# Substitutions in a minibinder against a DUF2141 protein

The target is a DUF2141 domain-containing protein from Sphingomonadaceae.

Target sequence: MALVISAALLAAAAAPPPTPAPTVEVSVTGLRSAKGQILVCLTTNPKAFPDCSKDKGSVRMAVKAADAGDFAVHAPATGTYAIAVVHDENSNNKMDVAIFVPKEGFGFSRNPAITVGPPSFKSASFAVAGDMRQSIKMKYML

Starting binder sequence: SSEERRREIIRFLRELIKAAEEGPEALLEKARELAERAENERVKEELEELLEVLEERRRKGKFTPEFVGLMKFAWEKILRELEKNQ

A model of the two together, with the target as the first chain:
């Protein structure tokens, strides 16, 4: 009398594949030079925008100005974000050079109209649910 | 000294930012005042350059609330960097 043992398919419960962190592909146009760097702020915080320095949840990065035409910013989660960029052409460690006459370029996601000061978070904000692109036009005061 | 200059710059940036919030004319008046008050020669030279830029923009009809807002934004960034390095 033969004992038939059915081989149960050992289906390890496969963990669902991790949801990929969304990528925002950014193209900054209108640079007046390839000098220096682009400082990037990606944030969900309306009170911090456009400044990431006091927002622990922000994504901050620096990109060579020469690479500003196409770079990636990895959002930590889905959500509503805004991006601010600064073109720092002549940055150095001398705090006394060109301080009162700032020669930096600025840009914001969705290219909102700038009326009084930096745009609101709402006017620059966009939804990140998956990979996407943002095209940002640089503006210079001088 | 270098530290005295740094403290003067920080104070003056705060005054400029506040004046920018009040509008283009308030900013221009403050810039004139600070250029007279500046004790550090390099600070004074930069403020005189700032005045020249603001007056040129005013002559061209380009000294707008939009421009003033962008100046304020740039000065706020610089001020935060200066305060970080204390």
């Amino acid at each position: 009398m033969a004992l038939v043992i059915s081989a149960a398919l050992l289906a390890a419960a496969a963990a669902p594949p991790p949801t990929p962190a969304p990528t925002v592909e950014v193209s900054v146009t209108g640079l007046r030079s390839a000098k220096g760097q682009i400082l990037v702020c990606l944030t969900t915080n309306p009170k911090a925008f456009p400044d990431c320095s006091k927002d622990k949840g922000s994504v901050r990065m620096a990109v060579k100005a020469a690479d500003a035409g196409d770079f990636a910013v990895h959002a930590p989660a889905t959500g509503t974000y805004a991006i601010a960029v600064v073109h720092d052409e002549n940055s150095n460690n001398k705090m006394d050079v060109a301080i009162f006459v700032p020669k930096e370029g600025f840009g914001f996601s969705r290219n909102p109209a700038i009326t009084v000061g930096p745009p609101s978070f709402k006017s620059a904000s966009f939804a990140v649910a998956g990979d996407m692109r943002q095209s940002i036009k640089m503006k210079y005061m001088l | 000294s270098s530290e005295e200059r740094r403290r003067e710059i920080i104070r003056f940036l705060r005054e400029l930012i506040k004046a920018a919030e009040e509008g283009p004319e308030a900013l221009l008046e403050k810039a004139r005042e600070l250029a007279e008050r500046a004790e550090n020669e390099r600070v004074k030279e930069e403020l005189e350059e700032l005045l020249e830029v603001l007056e040129e923009r005013r002559r061209k009809g380009k000294f707008t609330p939009e421009f003033v807002g962008l100046m304020k934004f740039a000065w706020e960034k610089i001020l935060r960097e200066l305060e970080k390095n204390q």

All structures and effects described here are computed predictions, unconfirmed by experiment.

## Step 1

Problem: With K77R in the binder, is predicted binding to the target tightened or loosened?

Solution: Seemingly neither. Arginine keeps the positive charge at this helix 4 position, and neither version is placed reliably on the target. The starting design remains the running best.

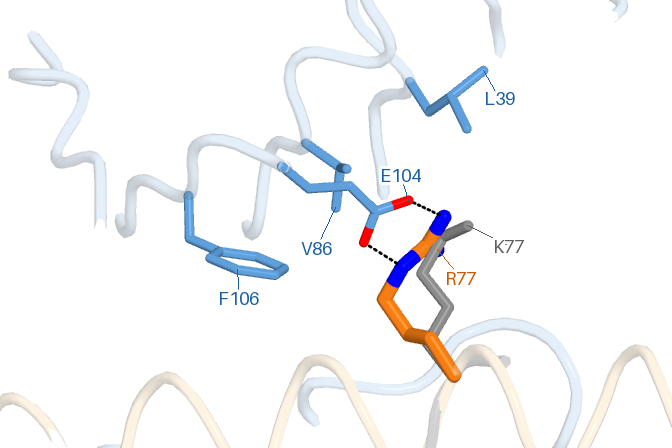
Binder substitution K77R, with the old side chain gray, the new one orange, and target L39, V86, E104 and F106 blue. These views use one predicted model apiece and draw its polar contacts as dashes; a bond that most other predictions lack is treated as absent in the text.

## Step 2

Problem: Is the F73M variant predicted to bind less well than the running best?

Solution: No, comparable binding is predicted. A flexible chain replaces an aromatic ring on helix 4, but there is still no dependable interface to interpret. The substitution is set aside.

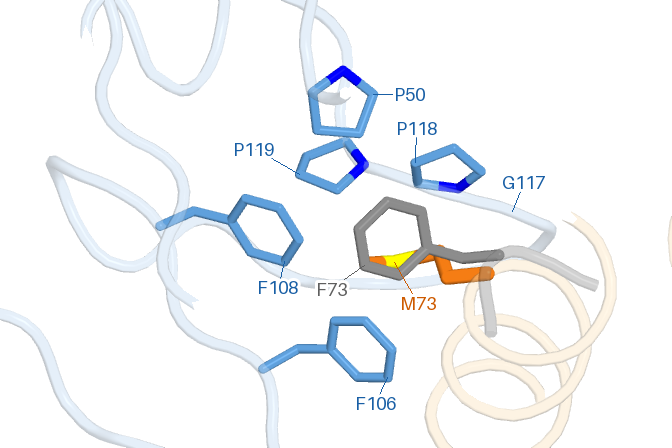
Binder F73M with target P50, F106, F108 and P118.

## Step 3

Problem: In short, what is the expected effect of R5E + L50M + R80H on binding?

Solution: Essentially none is expected. Reversing a charge on helix 1, exchanging hydrophobic residues on helix 3 and removing an arginine from helix 4 leave the binder's placement uncertain. None is kept.

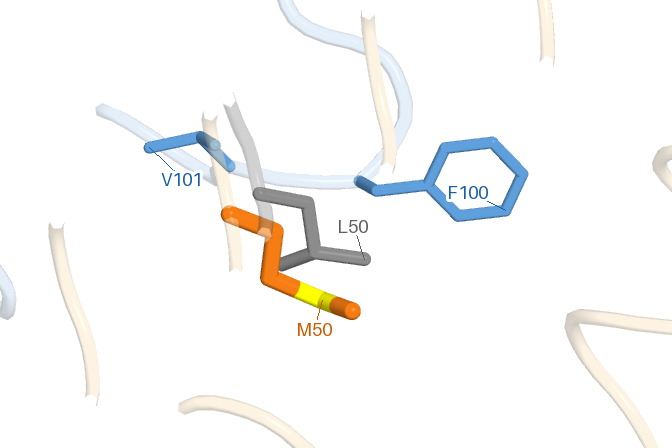
Binder L50M with target F100 and V101.

## Step 4

Problem: Which label fits V43I + V68L + A74Y: beneficial, detrimental or neutral?

Solution: Neutral, in the prediction. All three enlarge side chains, at position 43 on helix 3 and positions 68 and 74 on helix 4, yet no clear docking arrangement emerges. The starting design stays.

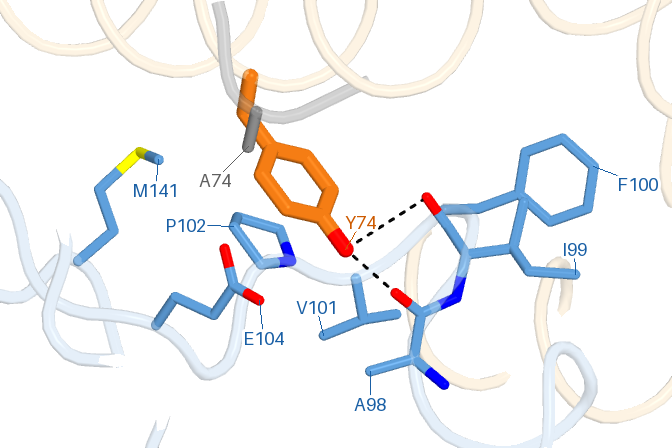
Binder A74Y with target residues A98 to P102, E104 and M141.

## Step 5

Problem: Is the V43W + M71F + R80T variant predicted to bind more tightly or more loosely than the running best?

Solution: Neither; it is predicted to bind about as well. New aromatic rings on helices 3 and 4, with a small polar residue at position 80, again leave the complex unresolved. Nothing is carried forward.

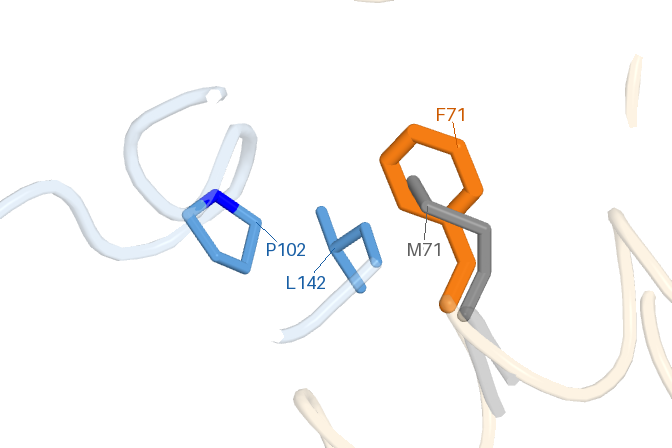
Binder M71F with target P102 and L142, the old binder overlaid on the new pose.

## Step 6

Problem: With R6E + L50P + K77R, is predicted binding tightened or loosened?

Solution: Tightened, by the look of the prediction, and this becomes the running best. The binder now takes a defined position. Its P50, on helix 3, rests against target loop residues F100 and V101. Its R77, on helix 4, lies against target V86 and forms a salt bridge with target E104. Its E6, on helix 1, has no lasting contact.

K77R alone made no difference in step 1, so it cannot explain the gain by itself. Proline usually disturbs a helix, and here it may reshape helix 3 to suit the hydrophobic loop, but its effect is not isolated.

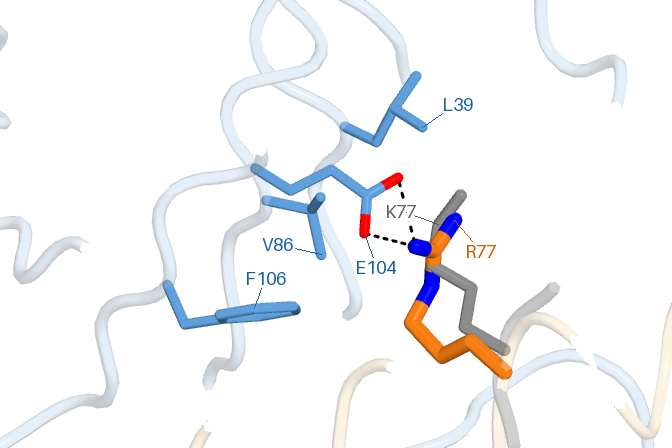
Binder K77R with target L39, V86, E104 and F106.

## Step 7

Problem: Is the F67I + R77F + I78Y variant expected to bind less well than the running best?

Solution: Yes, weaker binding is expected, and the variant is dropped. Before these helix 4 changes, binder F67 meets target M141, binder R77 pairs with target E104, and binder I78 touches target M95, I99 and P102. Afterward, the docking is uncertain. Phenylalanine cannot form the salt bridge, a plausible cause, though either other substitution could contribute.

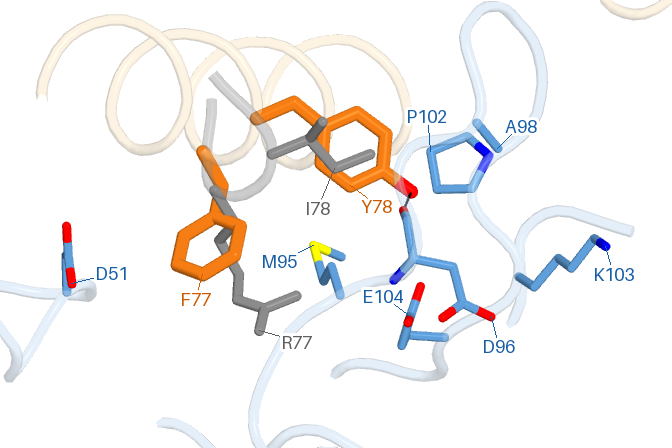
Binder I78Y and R77F with target D51, M95, P102 and E104.

## Step 8

Problem: Briefly, what is the expected effect of K72L + R80K + L82M?

Solution: It is expected to diminish binding, so the running best stands. On helix 4, binder K72 originally lies against target G117, while binder R80 touches target K54 and forms a salt bridge with target D51. Binder L82 has no consistent partner. The variant has no reliable placement. Lysine keeps the charge at position 80, so arginine's reach may matter, as may the loss of lysine at 72.

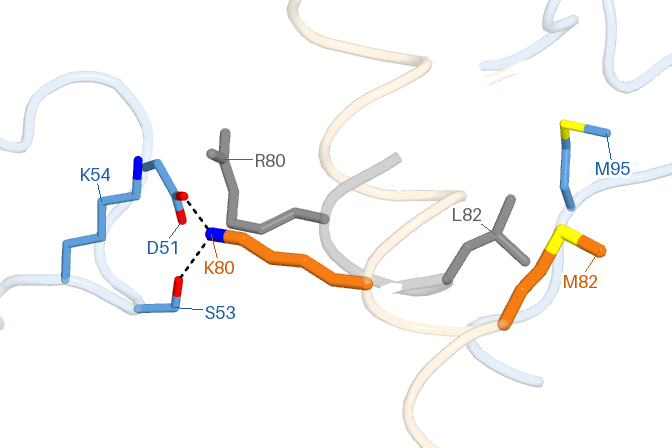
Binder R80K and L82M with target D51, S53, K54 and M95.

## Step 9

Problem: Is M71Y best labelled beneficial, detrimental or neutral?

Solution: Detrimental to predicted binding, and methionine stays. Binder M71, on helix 4, nestles against target P102 and M141, and this substitution alone leaves the complex poorly defined. A rigid ring with a polar hydroxyl probably fits this nonpolar spot less well than a pliable methionine. M71F in step 5 offers little guidance, since that background had no clear interface to lose.

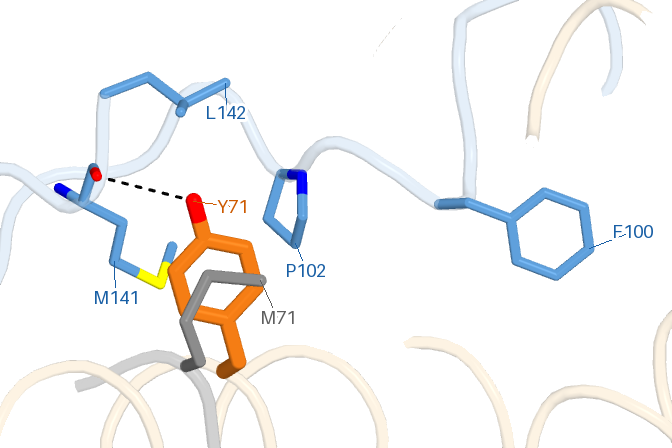
Binder M71Y with target F100, P102, M141 and L142.

## Step 10

Problem: With E46K + P65I + E76N, is modelled binding tightened or loosened?

Solution: Loosened, going by the prediction, so none is kept. In the running best, E46 on helix 3 grazes target F100. On helix 4, P65 rests on target T115 and E76 just reaches target P118. These modest contacts do not readily explain why the variant loses its defined placement. The shift toward positive charge or a change in the binder's own shape could be involved.

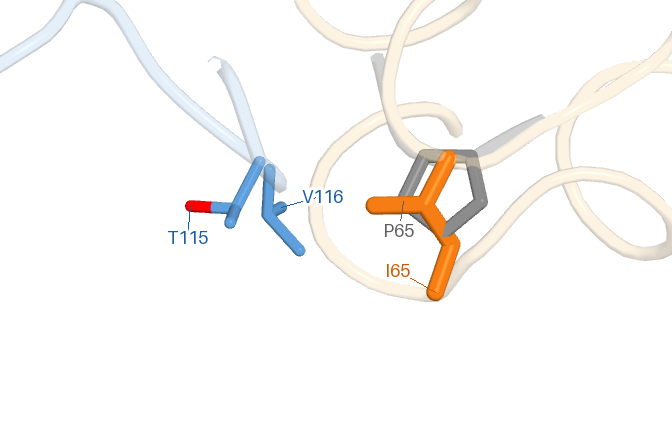
Binder P65I with target T115 and V116.

## Step 11

Problem: Is F73M, made on the present running best, expected to weaken binding?

Solution: No; better binding is expected, and F73M is carried forward. Binder F73 contacts target P50, F106 and F108, whereas M73 keeps only the strand residues F106 and F108. Elsewhere on helix 4, binder V68 gains contact with target V116 and binder L70 with target Y140, while binder P65 eases away from target T115.

Flexible methionine may let the helix settle better against the target's aromatic rings. The same substitution was neutral in step 2, suggesting that it helps only once an interface is established.

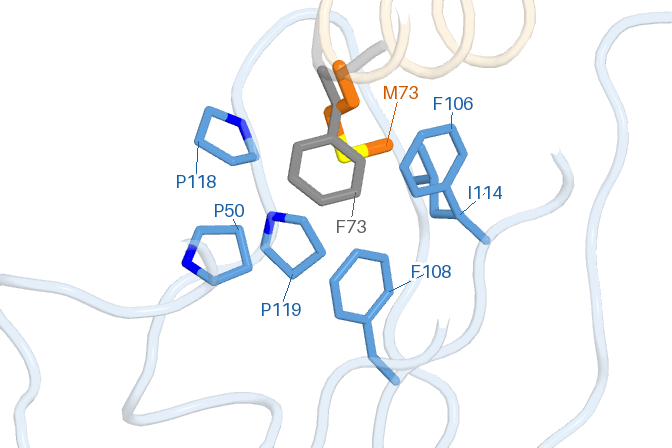
Binder F73M with target P50, F106, F108 and I114.

## Step 12

Problem: What effect on binding is expected from E66D + F67Y + M73I?

Solution: It is expected to diminish binding greatly, and the variant is discarded. In the running best, helix 4 sets E66 against target I114, F67 against target M141, and M73 against target F106 and F108. The variant cannot be placed with confidence. Aspartate shortens the reach, tyrosine adds a hydroxyl, and isoleucine branches near the backbone; any of these could spoil the fit.

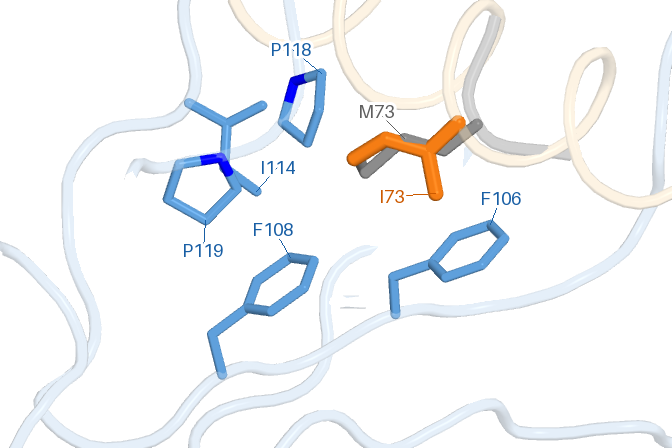
Binder M73I with target F106, F108, I114 and P118.

## Step 13

Problem: Does the P50L + R77F + I78G variant bind more tightly or more loosely than the running best in the prediction?

Solution: Far more loosely, as modelled, and it is not kept. Binder L50 retains target F100 but loses V101. Binder F77 touches target L39 and E104, giving up the salt bridge and the contacts with target V86 and F106. Binder G78, lacking a side chain, hardly reaches target I99.

Helix 3 gains contacts with target A98 and V101, but helix 4 loses those gained in step 11. The lost charge pair and a helix-weakening glycine are plausible causes, though neither is separated from the removal of proline.

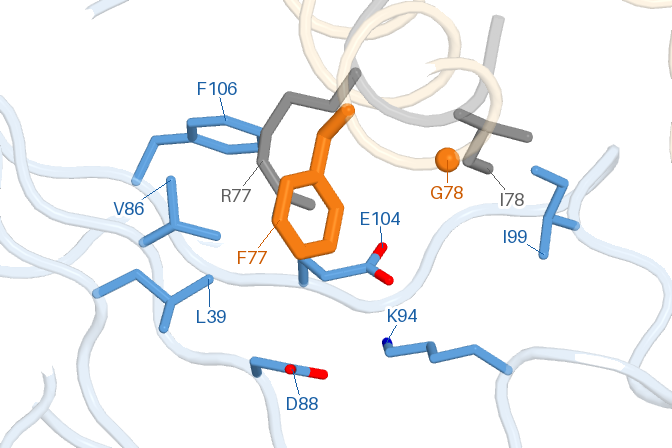
Binder R77F and I78G with target L39, V86, I99, E104 and F106.

## Step 14

Problem: Which label suits E46D + R57I + I78F: beneficial, detrimental or neutral?

Solution: Neutral for predicted binding, so the running best is unchanged. Binder D46 still leans on target F100. Also on helix 3, I57 loses arginine's hydrogen bond to the backbone of target M141 and only brushes target L142. Binder F78 keeps target I99 and adds M95 and P102. The broader packing may offset the lost bond, or each change may matter little.

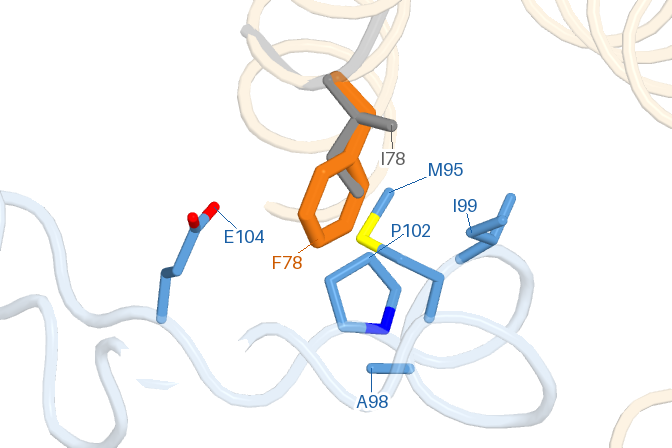
Binder I78F with target M95, I99 and P102.

## Step 15

Problem: Is the P50L + V53I + R77K variant expected to bind more tightly or more loosely than the running best?

Solution: Much more loosely, by prediction, and it is set aside. In the running best, P50 meets target F100 and V101, V53 skims target V101 and L142, and R77 pairs with target E104 while touching V86 and F106. The variant has no dependable docking arrangement. It reverses two substitutions from step 6, suggesting that proline, arginine or both support the interface, although the added bulk at 53 could also hurt.

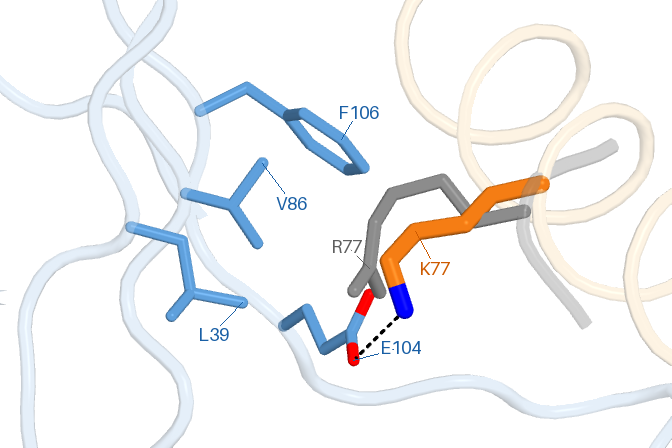
Binder R77K with target L39, V86, E104 and F106.

## Step 16

Problem: With L47A + P65D + I78K, is predicted binding tightened or loosened?

Solution: Greatly tightened, by the look of the model, making this the running best. Binder A47, on helix 3, still contacts target F100, and binder K78 still lies against target I99, presumably through its hydrocarbon stem. Binder D65 sits against target V116, which proline only grazed. Binder E46 gains a hydrogen bond to the backbone of target I99, while binder L13 loses its contact with that residue.

The smaller alanine may let the target loop seat more deeply, and aspartate often stabilizes the beginning of a helix. No single substitution can be given the credit.

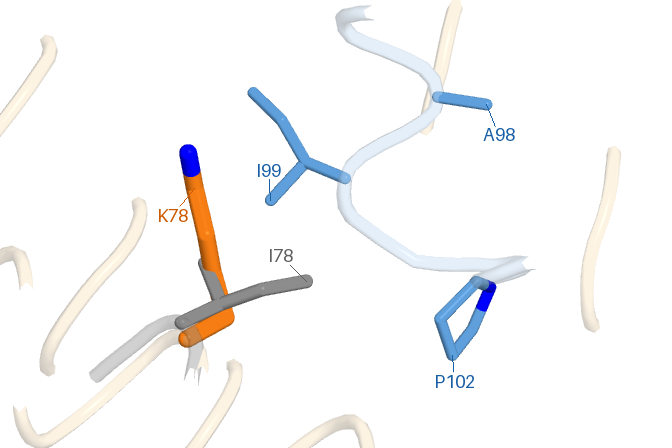
Binder I78K with target A98, I99 and P102.

## The resulting design

The best design overall comes from step 16 and is predicted to bind far better than the start. It carries R6E + L47A + L50P + P65D + F73M + K77R + I78K.

Final sequence: SSEEREREIIRFLRELIKAAEEGPEALLEKARELAERAENERVKEEAEEPLEVLEERRRKGKFTDEFVGLMKMAWERKLRELEKNQ

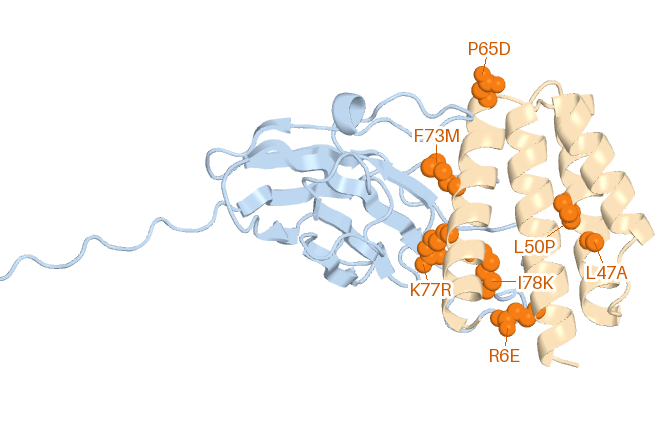
The whole final complex, with the target pale blue, the binder pale orange, and side chains that differ from the start as orange spheres.

## What this target wants

The predictions favor a nonpolar cradle for the target loop from I99 to P102. Binder I9, F12, L13, L16, V43, A47 and P50 surround target F100, with compact side chains at 47 and 50. Binder E46 and W75 hydrogen-bond to the loop's backbone.

Along helix 4, they favor flexible methionine at 73 against target F106 and F108, and hydrophobic F67, L70 and M71 against target M141. Salt bridges join binder E66 to target K139, binder R77 to target E104, and binder R80 to target D51. Binder R57 and K72 bond to the backbones of target M141 and V116, respectively, and binder D65 and V68 also meet V116. Position 78 appears tolerant, reaching target I99 with isoleucine, phenylalanine or lysine.

The predictions disfavor tyrosine at binder position 71. They also disfavor the combinations that replace binder P50, F67, R77 or R80 in the docked design, or introduce isoleucine at 73 or glycine at 78, although those individual effects remain unseparated.